Interviewer: The target is a NOT2/NOT3/NOT5 C-terminal domain-containing protein from Ochrophyta.

Target sequence: MQPPALKTGHLQQFQPETLFYIFYAMPKDVLQAYAAQELYTREWRYHGDLKLWFKRAGPADGIPAQPSNGQQYLYFDINSWEKRLFNGSMNQNVTGGFLTDEDVRVRFVST

Starting nanobody, numbered sequentially along the chain: QVQLQESGGGLVQAGGSLRLSCAASGNIDSSDIMGWYRQAPGKEREFVAAIISRRNTRYADSVKGRFTISRDNAKNTVYLQMNSLKPEDTAVYYCASLTDGYWGQGTQVTVSS

In silico complex, binder last:
């Protein structure tokens, strides 16, 4: 898949899978940083230790809002290239690896 | 529910090797993200390694090239091979099913100089 055009405003029109492709296939490119920021706008979060993207699961993802489901997450599975359910608890040991918005800007634009 | 039990810790001289095992009781999905964390005295628990799939592993910078995580799905077991051990690796090592949120009780690793 070829990278998108240089105009960054177009990233907000891309499907999530295209943003993930840009992010993983274009390291050290400004488009990687823009894709990461767009994913953050869509409420995805990047885990710096696991190098995976997570998002809170909800009814729009086919996950009913029930107390027994708790705080469920999706992650983007880089092996199957699709979203998958992550049933694990997002406790401090796991959430400590998520980058802040500031960390994302520094980490992926530090050229 | 799943219980995780670490084994293989102990005392070893610097430069030596240890292999930690994490046996799971109960059903663990082969696609589960499994990992190792460690906690040294007076420090916060820190990431060591994770296995997302057989061919997708992650390592903290401090252990890259020295530690290898692997899993045997038939035995429901995750391993951490630790080579070229340093005193700084001294910690309690915890196995975790990150996808399901289960944690083991930990196994002590002490590396003497």

Designer: All structures and effects on binding here are predicted from modelled interfaces rather than measured.

Interviewer: What does S31->P do in the binder's CDR1?

Designer: It is predicted to impair binding. S31 hydrogen-bonds to target R84, whereas the proline candidate has no reliable placement on the target. Proline removes the hydroxyl and restricts the backbone, so it may distort the loop. The starting design remains the parent sequence.

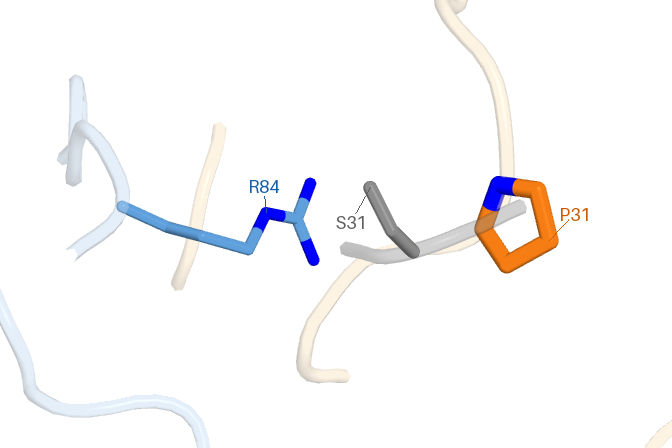
S31->P near target R84, with the candidate overlaid on the earlier pose; old side chains are gray, new ones orange and target residues blue. Each close-up shows one of several predicted models, with close polar atoms joined by dashes; the text counts only contacts that most of the models share.

Interviewer: And G101->T, in CDR3?

Designer: That candidate underperforms in silico, so glycine stays. G101 only grazes target G88 and S89, yet with threonine the binding mode becomes uncertain. A branched side chain may not suit the local space or loop shape.

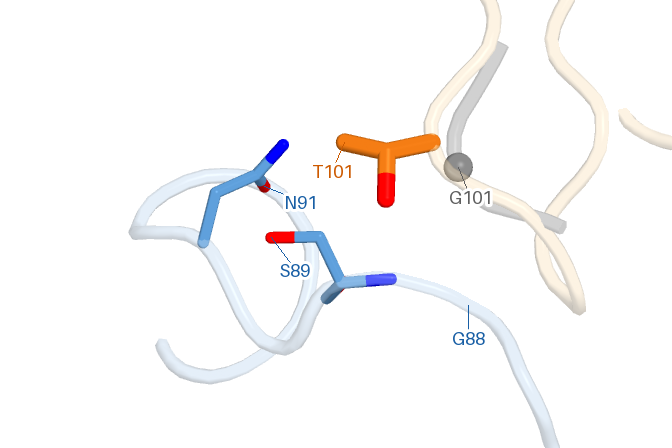
G101->T overlaid on the earlier pose, with target G88, S89 and N91.

Interviewer: How does I33->F fare in CDR1?

Designer: It is expected to be a stronger binder and becomes the parent sequence. Isoleucine rests against target Y75, while phenylalanine also reaches L50, L52 and F86. The broad ring probably covers this hydrophobic patch more fully. The pose shifts too: the binder gains backbone hydrogen bonds from S97 to target N93 and from L98 to target N91, and L98 settles against N93. Its S53 loses a bond to target N79, and its T99 loses one to target G88.

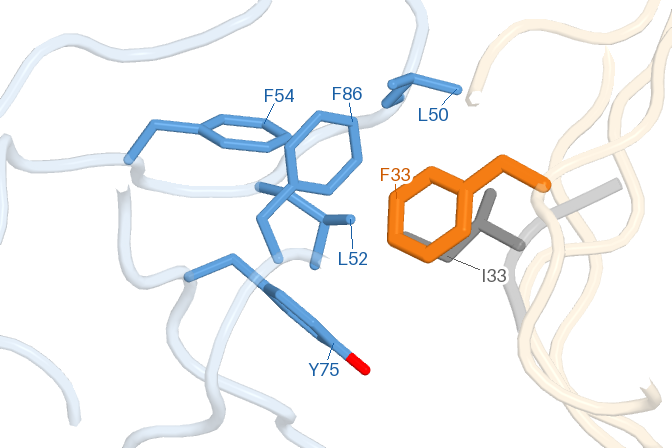
I33->F among target L50, L52, F54, Y75 and F86.

Interviewer: What about L98->F in CDR3?

Designer: This is predicted to strengthen binding, and it carries forward. Leucine lies against target N93; phenylalanine meets target L50 and V94, keeping a backbone hydrogen bond to N91. The added nonpolar contact seems to outweigh two drawbacks: binder W103 loses its hydrogen bond to target N93, and binder K64 comes near the similarly charged target K51.

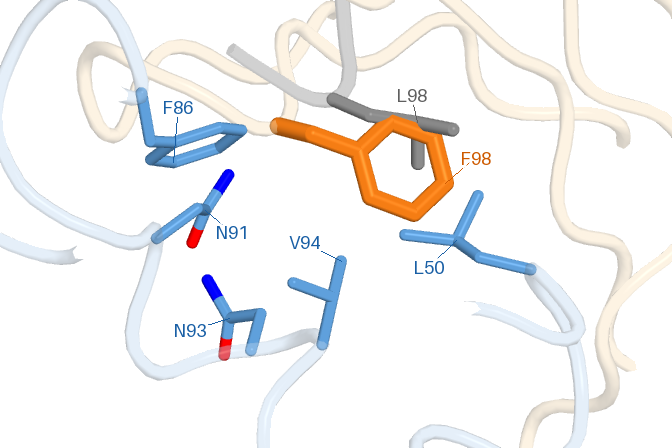
L98->F with target L50, F86, N91, N93 and V94.

Interviewer: Suppose R58->L/S97->A, in CDR2 and CDR3?

Designer: The pair is predicted to impair binding severely and is dropped. In the parent sequence, R58 lies along target L50 and K51 and hydrogen-bonds to the L50 backbone, while S97 makes a backbone bond to target N91. The candidate has no dependable pose. Leucine cannot replace arginine's side-chain hydrogen bond, a plausible cause, but the two changes cannot be separated.

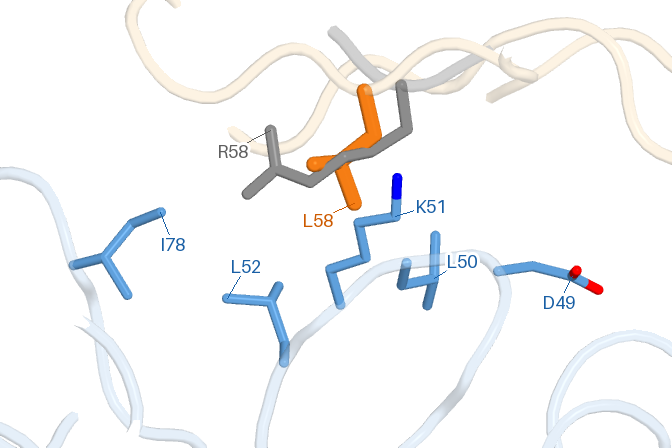
R58->L with target D49, L50, K51, L52 and I78.

Interviewer: What happens with F33->W/A50->W, in CDR1 and CDR2?

Designer: That is expected to be a much weaker binder, and neither change stays. Binder F33 already sits against the hydrophobic patch, and binder A50 just brushes target L50. With both tryptophans, no convincing complex emerges. They may overcrowd that area, though neither can be blamed individually.

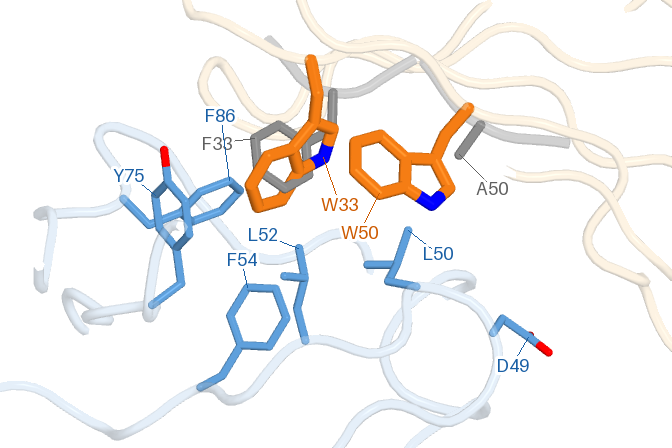
F33->W/A50->W with target D49, L50, L52, F54, Y75 and F86.

Interviewer: And S31->I/R55->G, in CDR1 and CDR2?

Designer: This candidate outperforms in silico, and both changes join the parent sequence. By now S31 only skims target N87, and R55 has no consistent contact; neither replacement holds one either. Elsewhere, binder S53 and N56 gain hydrogen bonds to target Y75 and N79, respectively, while binder R54 approaches the positive target R84. The benefit may be indirect, perhaps through CDR2 settling differently, and cannot be assigned to either change.

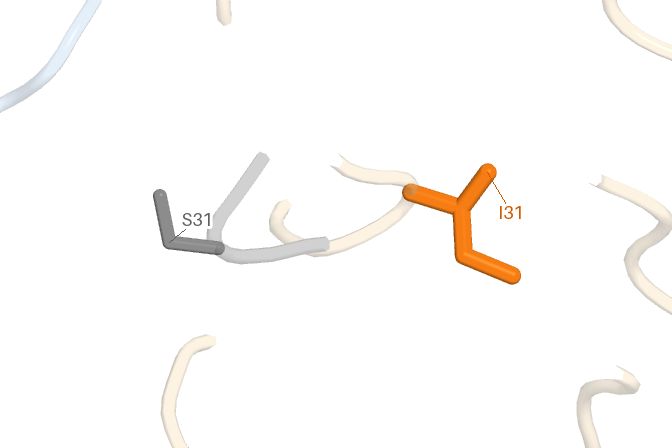
S31->I, with the old binder overlaid on the new pose and no target residue near enough to draw.

Interviewer: What does R54->A do in CDR2?

Designer: It is predicted to improve binding and is kept. R54 sits close to target R84, whereas alanine makes no lasting contact. Relief of charge repulsion is the likely reason. The gain comes even though binder S53 and N56 lose their new hydrogen bonds, suggesting that those are dispensable.

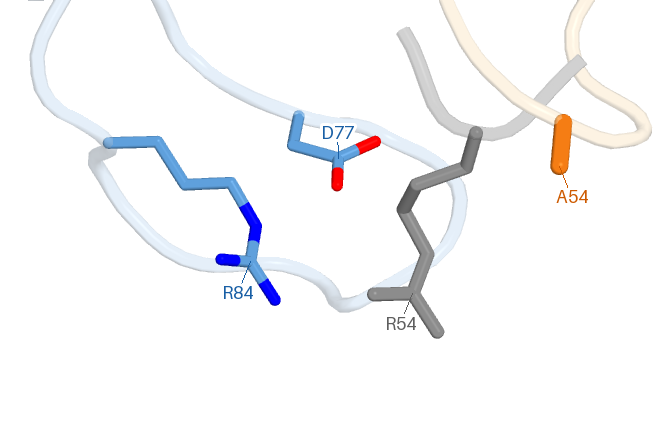
R54->A with target D77 and R84.

Interviewer: How about F33->V?

Designer: Valine is predicted to weaken binding sharply, so F33 remains. The ring's contacts with target L50, L52, Y75 and F86 give way to an unresolved pose. Valine is hydrophobic too, but probably too short to span the patch.

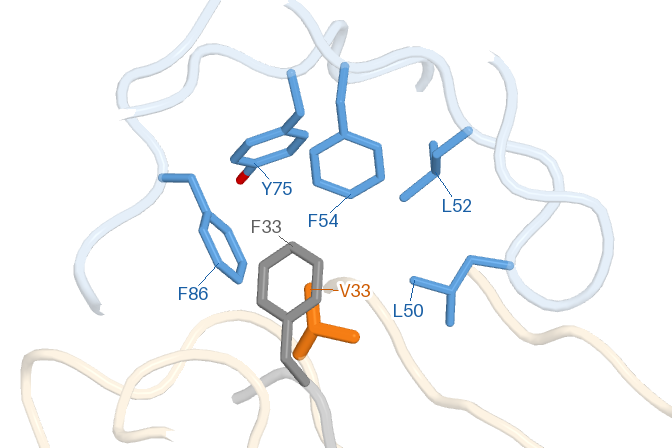
F33->V among target L50, L52, F54, Y75 and F86.

Interviewer: And G55->F in CDR2?

Designer: Predicted binding is essentially unchanged, and the parent sequence stands. Either residue only grazes target N79, and binder I52 loses contact with target L50. The ring apparently finds no useful surface here.

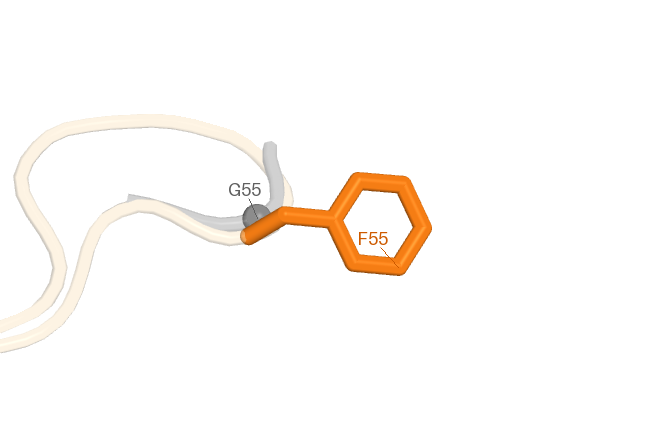
G55->F, with no target residue near enough to draw.

Interviewer: What comes of F98->M?

Designer: It underperforms in silico and is set aside. Methionine keeps the backbone bond to target N91 and the contact with N93, but gives up L50. Binder Y37 also stops resting on target D49, and binder Y102 loses its backbone bond to target N93. A flexible chain may support this region less well than a rigid ring.

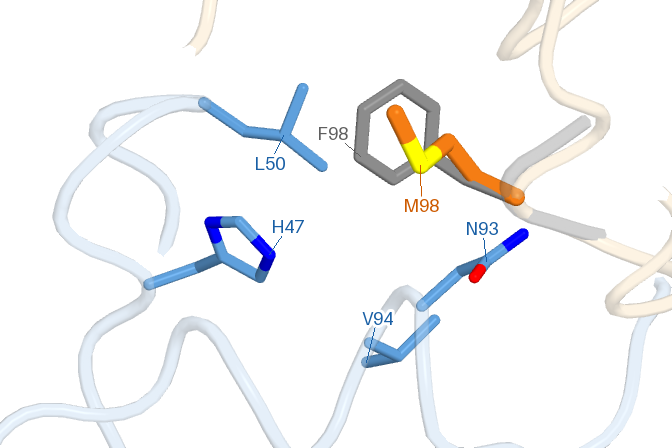
F98->M with target H47, L50, N93 and V94.

Interviewer: And Y102->M, at the end of CDR3?

Designer: It performs about equally in silico, so tyrosine stays. Both residues hydrogen-bond to target N93 through their backbone, which probably explains the tolerance. Binder N56 gains a bond to target D77, while binder I52 slips off target L50.

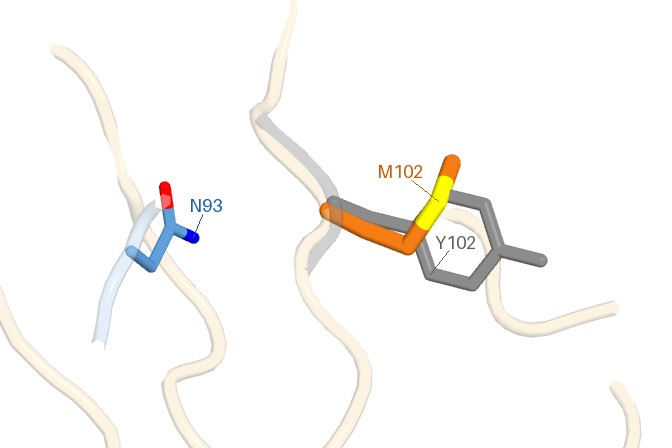
Y102->M beside target N93.

Interviewer: What does F98->R give?

Designer: A far weaker binder is expected, and the change is discarded. Phenylalanine lies against target L50 and N93, but the arginine candidate finds no well-defined position. Burying a charge beside that leucine is probably costly.

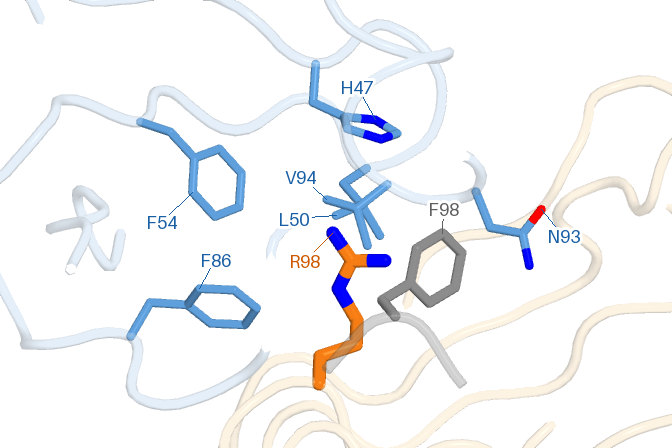
F98->R with target H47, L50, F54, F86, N93 and V94.

Interviewer: How does G55->W/G101->S do?

Designer: Together they are predicted to weaken binding, so both glycines remain. Each glycine makes only glancing contact. W55 adds a backbone hydrogen bond to target N79, S101 presses against target N91, and binder T99 gains a backbone bond to target S89. However, binder Y102 loses its bond to target N93. The new contacts do not explain the decline. The earlier threonine result hints that position 101 prefers glycine, but serine is not tested alone.

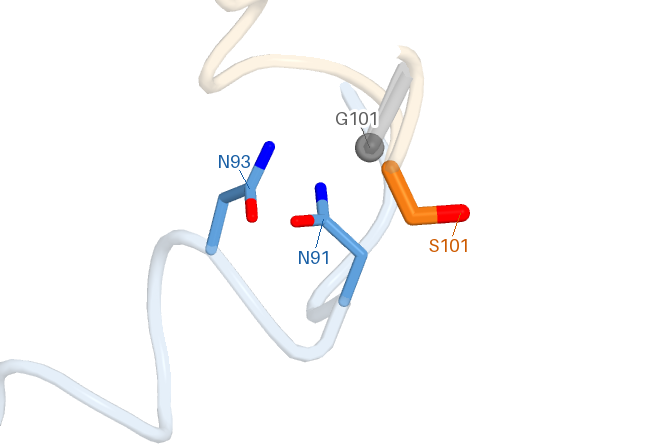
G101->S with target N91 and N93.

Interviewer: What about F98->L in the current parent sequence?

Designer: The reversal is predicted to impair binding greatly, and F98 is retained. Leucine still touches target L50 and N93 and keeps the backbone bond to N91, so its own contacts do not account for the drop. The losses lie elsewhere: binder Y37 no longer hydrogen-bonds to or rests on target D49, and binder Y102 loses its bond to target N93. As with methionine, this suggests that the ring helps seat neighboring residues.

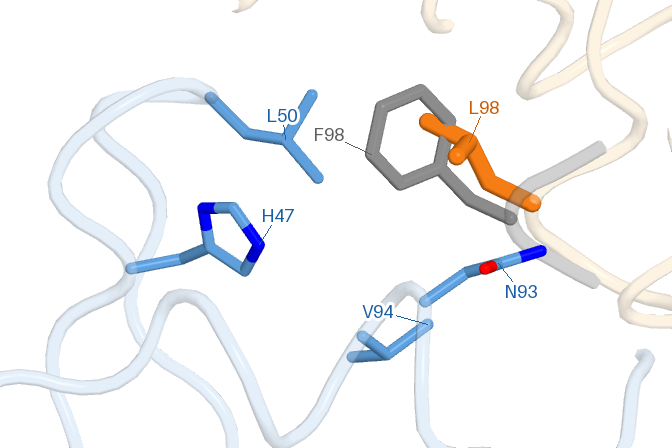
F98->L with target H47, L50, N93 and V94.

Interviewer: And D100->G in CDR3?

Designer: No real change in binding is predicted, and aspartate stays. Both residues merely brush target N91, though binder I52 loses its contact with target L50. The acidic side chain seems to contribute little.

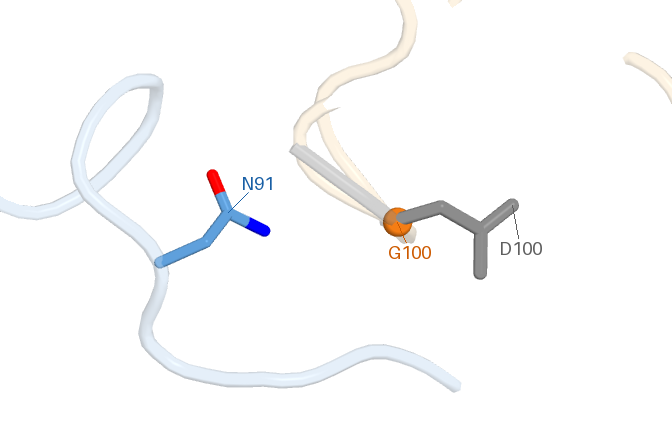
D100->G beside target N91.

Interviewer: How does Y102->L compare?

Designer: It is expected to bind about as well as the parent sequence, which stays in place. The backbone hydrogen bond to target N93 survives, again suggesting that the tyrosine ring is not required.

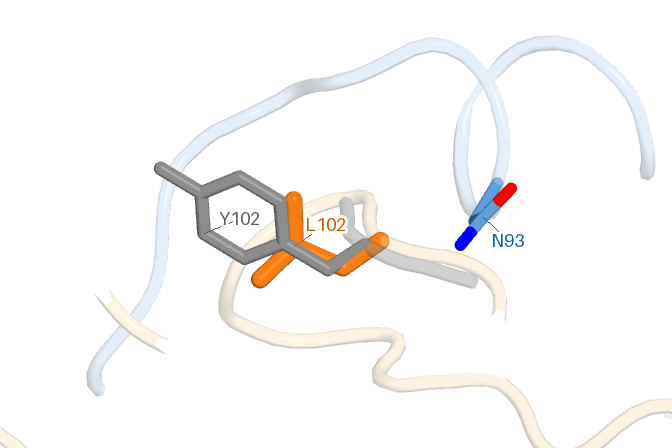
Y102->L beside target N93.

Interviewer: And R58->N/F98->L?

Designer: This candidate underperforms badly in silico and is not kept. The parent sequence holds target L50 with both R58 and F98, while the candidate has no trustworthy pose. F98->L is already very damaging alone in the predictions, so asparagine's share is unclear, although it may be too short to reproduce arginine's contacts.

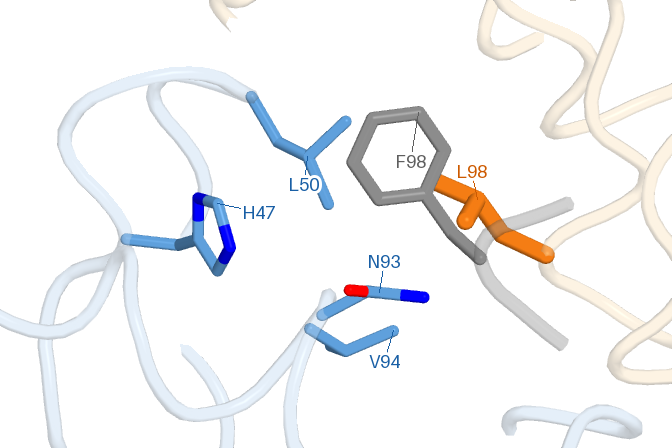
F98->L in the paired candidate, with target H47, L50, N93 and V94.

Interviewer: Which design comes out best overall?

Designer: The one carrying S31->I/I33->F/R54->A/R55->G/L98->F. It is expected to be a much stronger binder than the starting nanobody, and its interface is modelled with confidence.

Its sequence is: QVQLQESGGGLVQAGGSLRLSCAASGNIDSIDFMGWYRQAPGKEREFVAAIISAGNTRYADSVKGRFTISRDNAKNTVYLQMNSLKPEDTAVYYCASFTDGYWGQGTQVTVSS

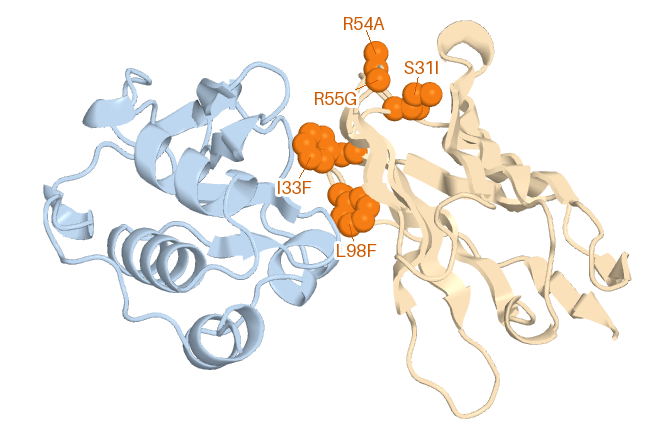
The final complex, with the target pale blue, the binder pale orange and side chains that differ from the start as orange spheres.

Interviewer: So what does this target want from a binder?

Designer: The predictions favor hydrophobic coverage around target L50, with phenylalanine at binder positions 33 and 98. F33 spans target L50, L52, Y75 and F86, while F98 bridges target L50 and N93. Binder I52 adds contact with target L50 and L52. Binder R58 lies along target L50 and K51 and bonds to the L50 backbone; it looks worth keeping, although it is never changed alone.

Around that core, framework Y37 and F47 meet target D49, and framework W103 meets target N93. The backbone of binder S97, F98, T99 and Y102 supplies hydrogen bonds across target S89, N91 and N93, with T99 also resting on target F86, N87 and G88. Binder positions 55, 100 and 102 tolerate the single changes tried, without predicted gain.

The predictions argue against smaller aliphatic residues at binder position 33, and against leucine, methionine or arginine at 98. They also disfavor paired tryptophans at 33 and 50, proline at 31, threonine in place of G101, and a positive charge at 54 facing target R84.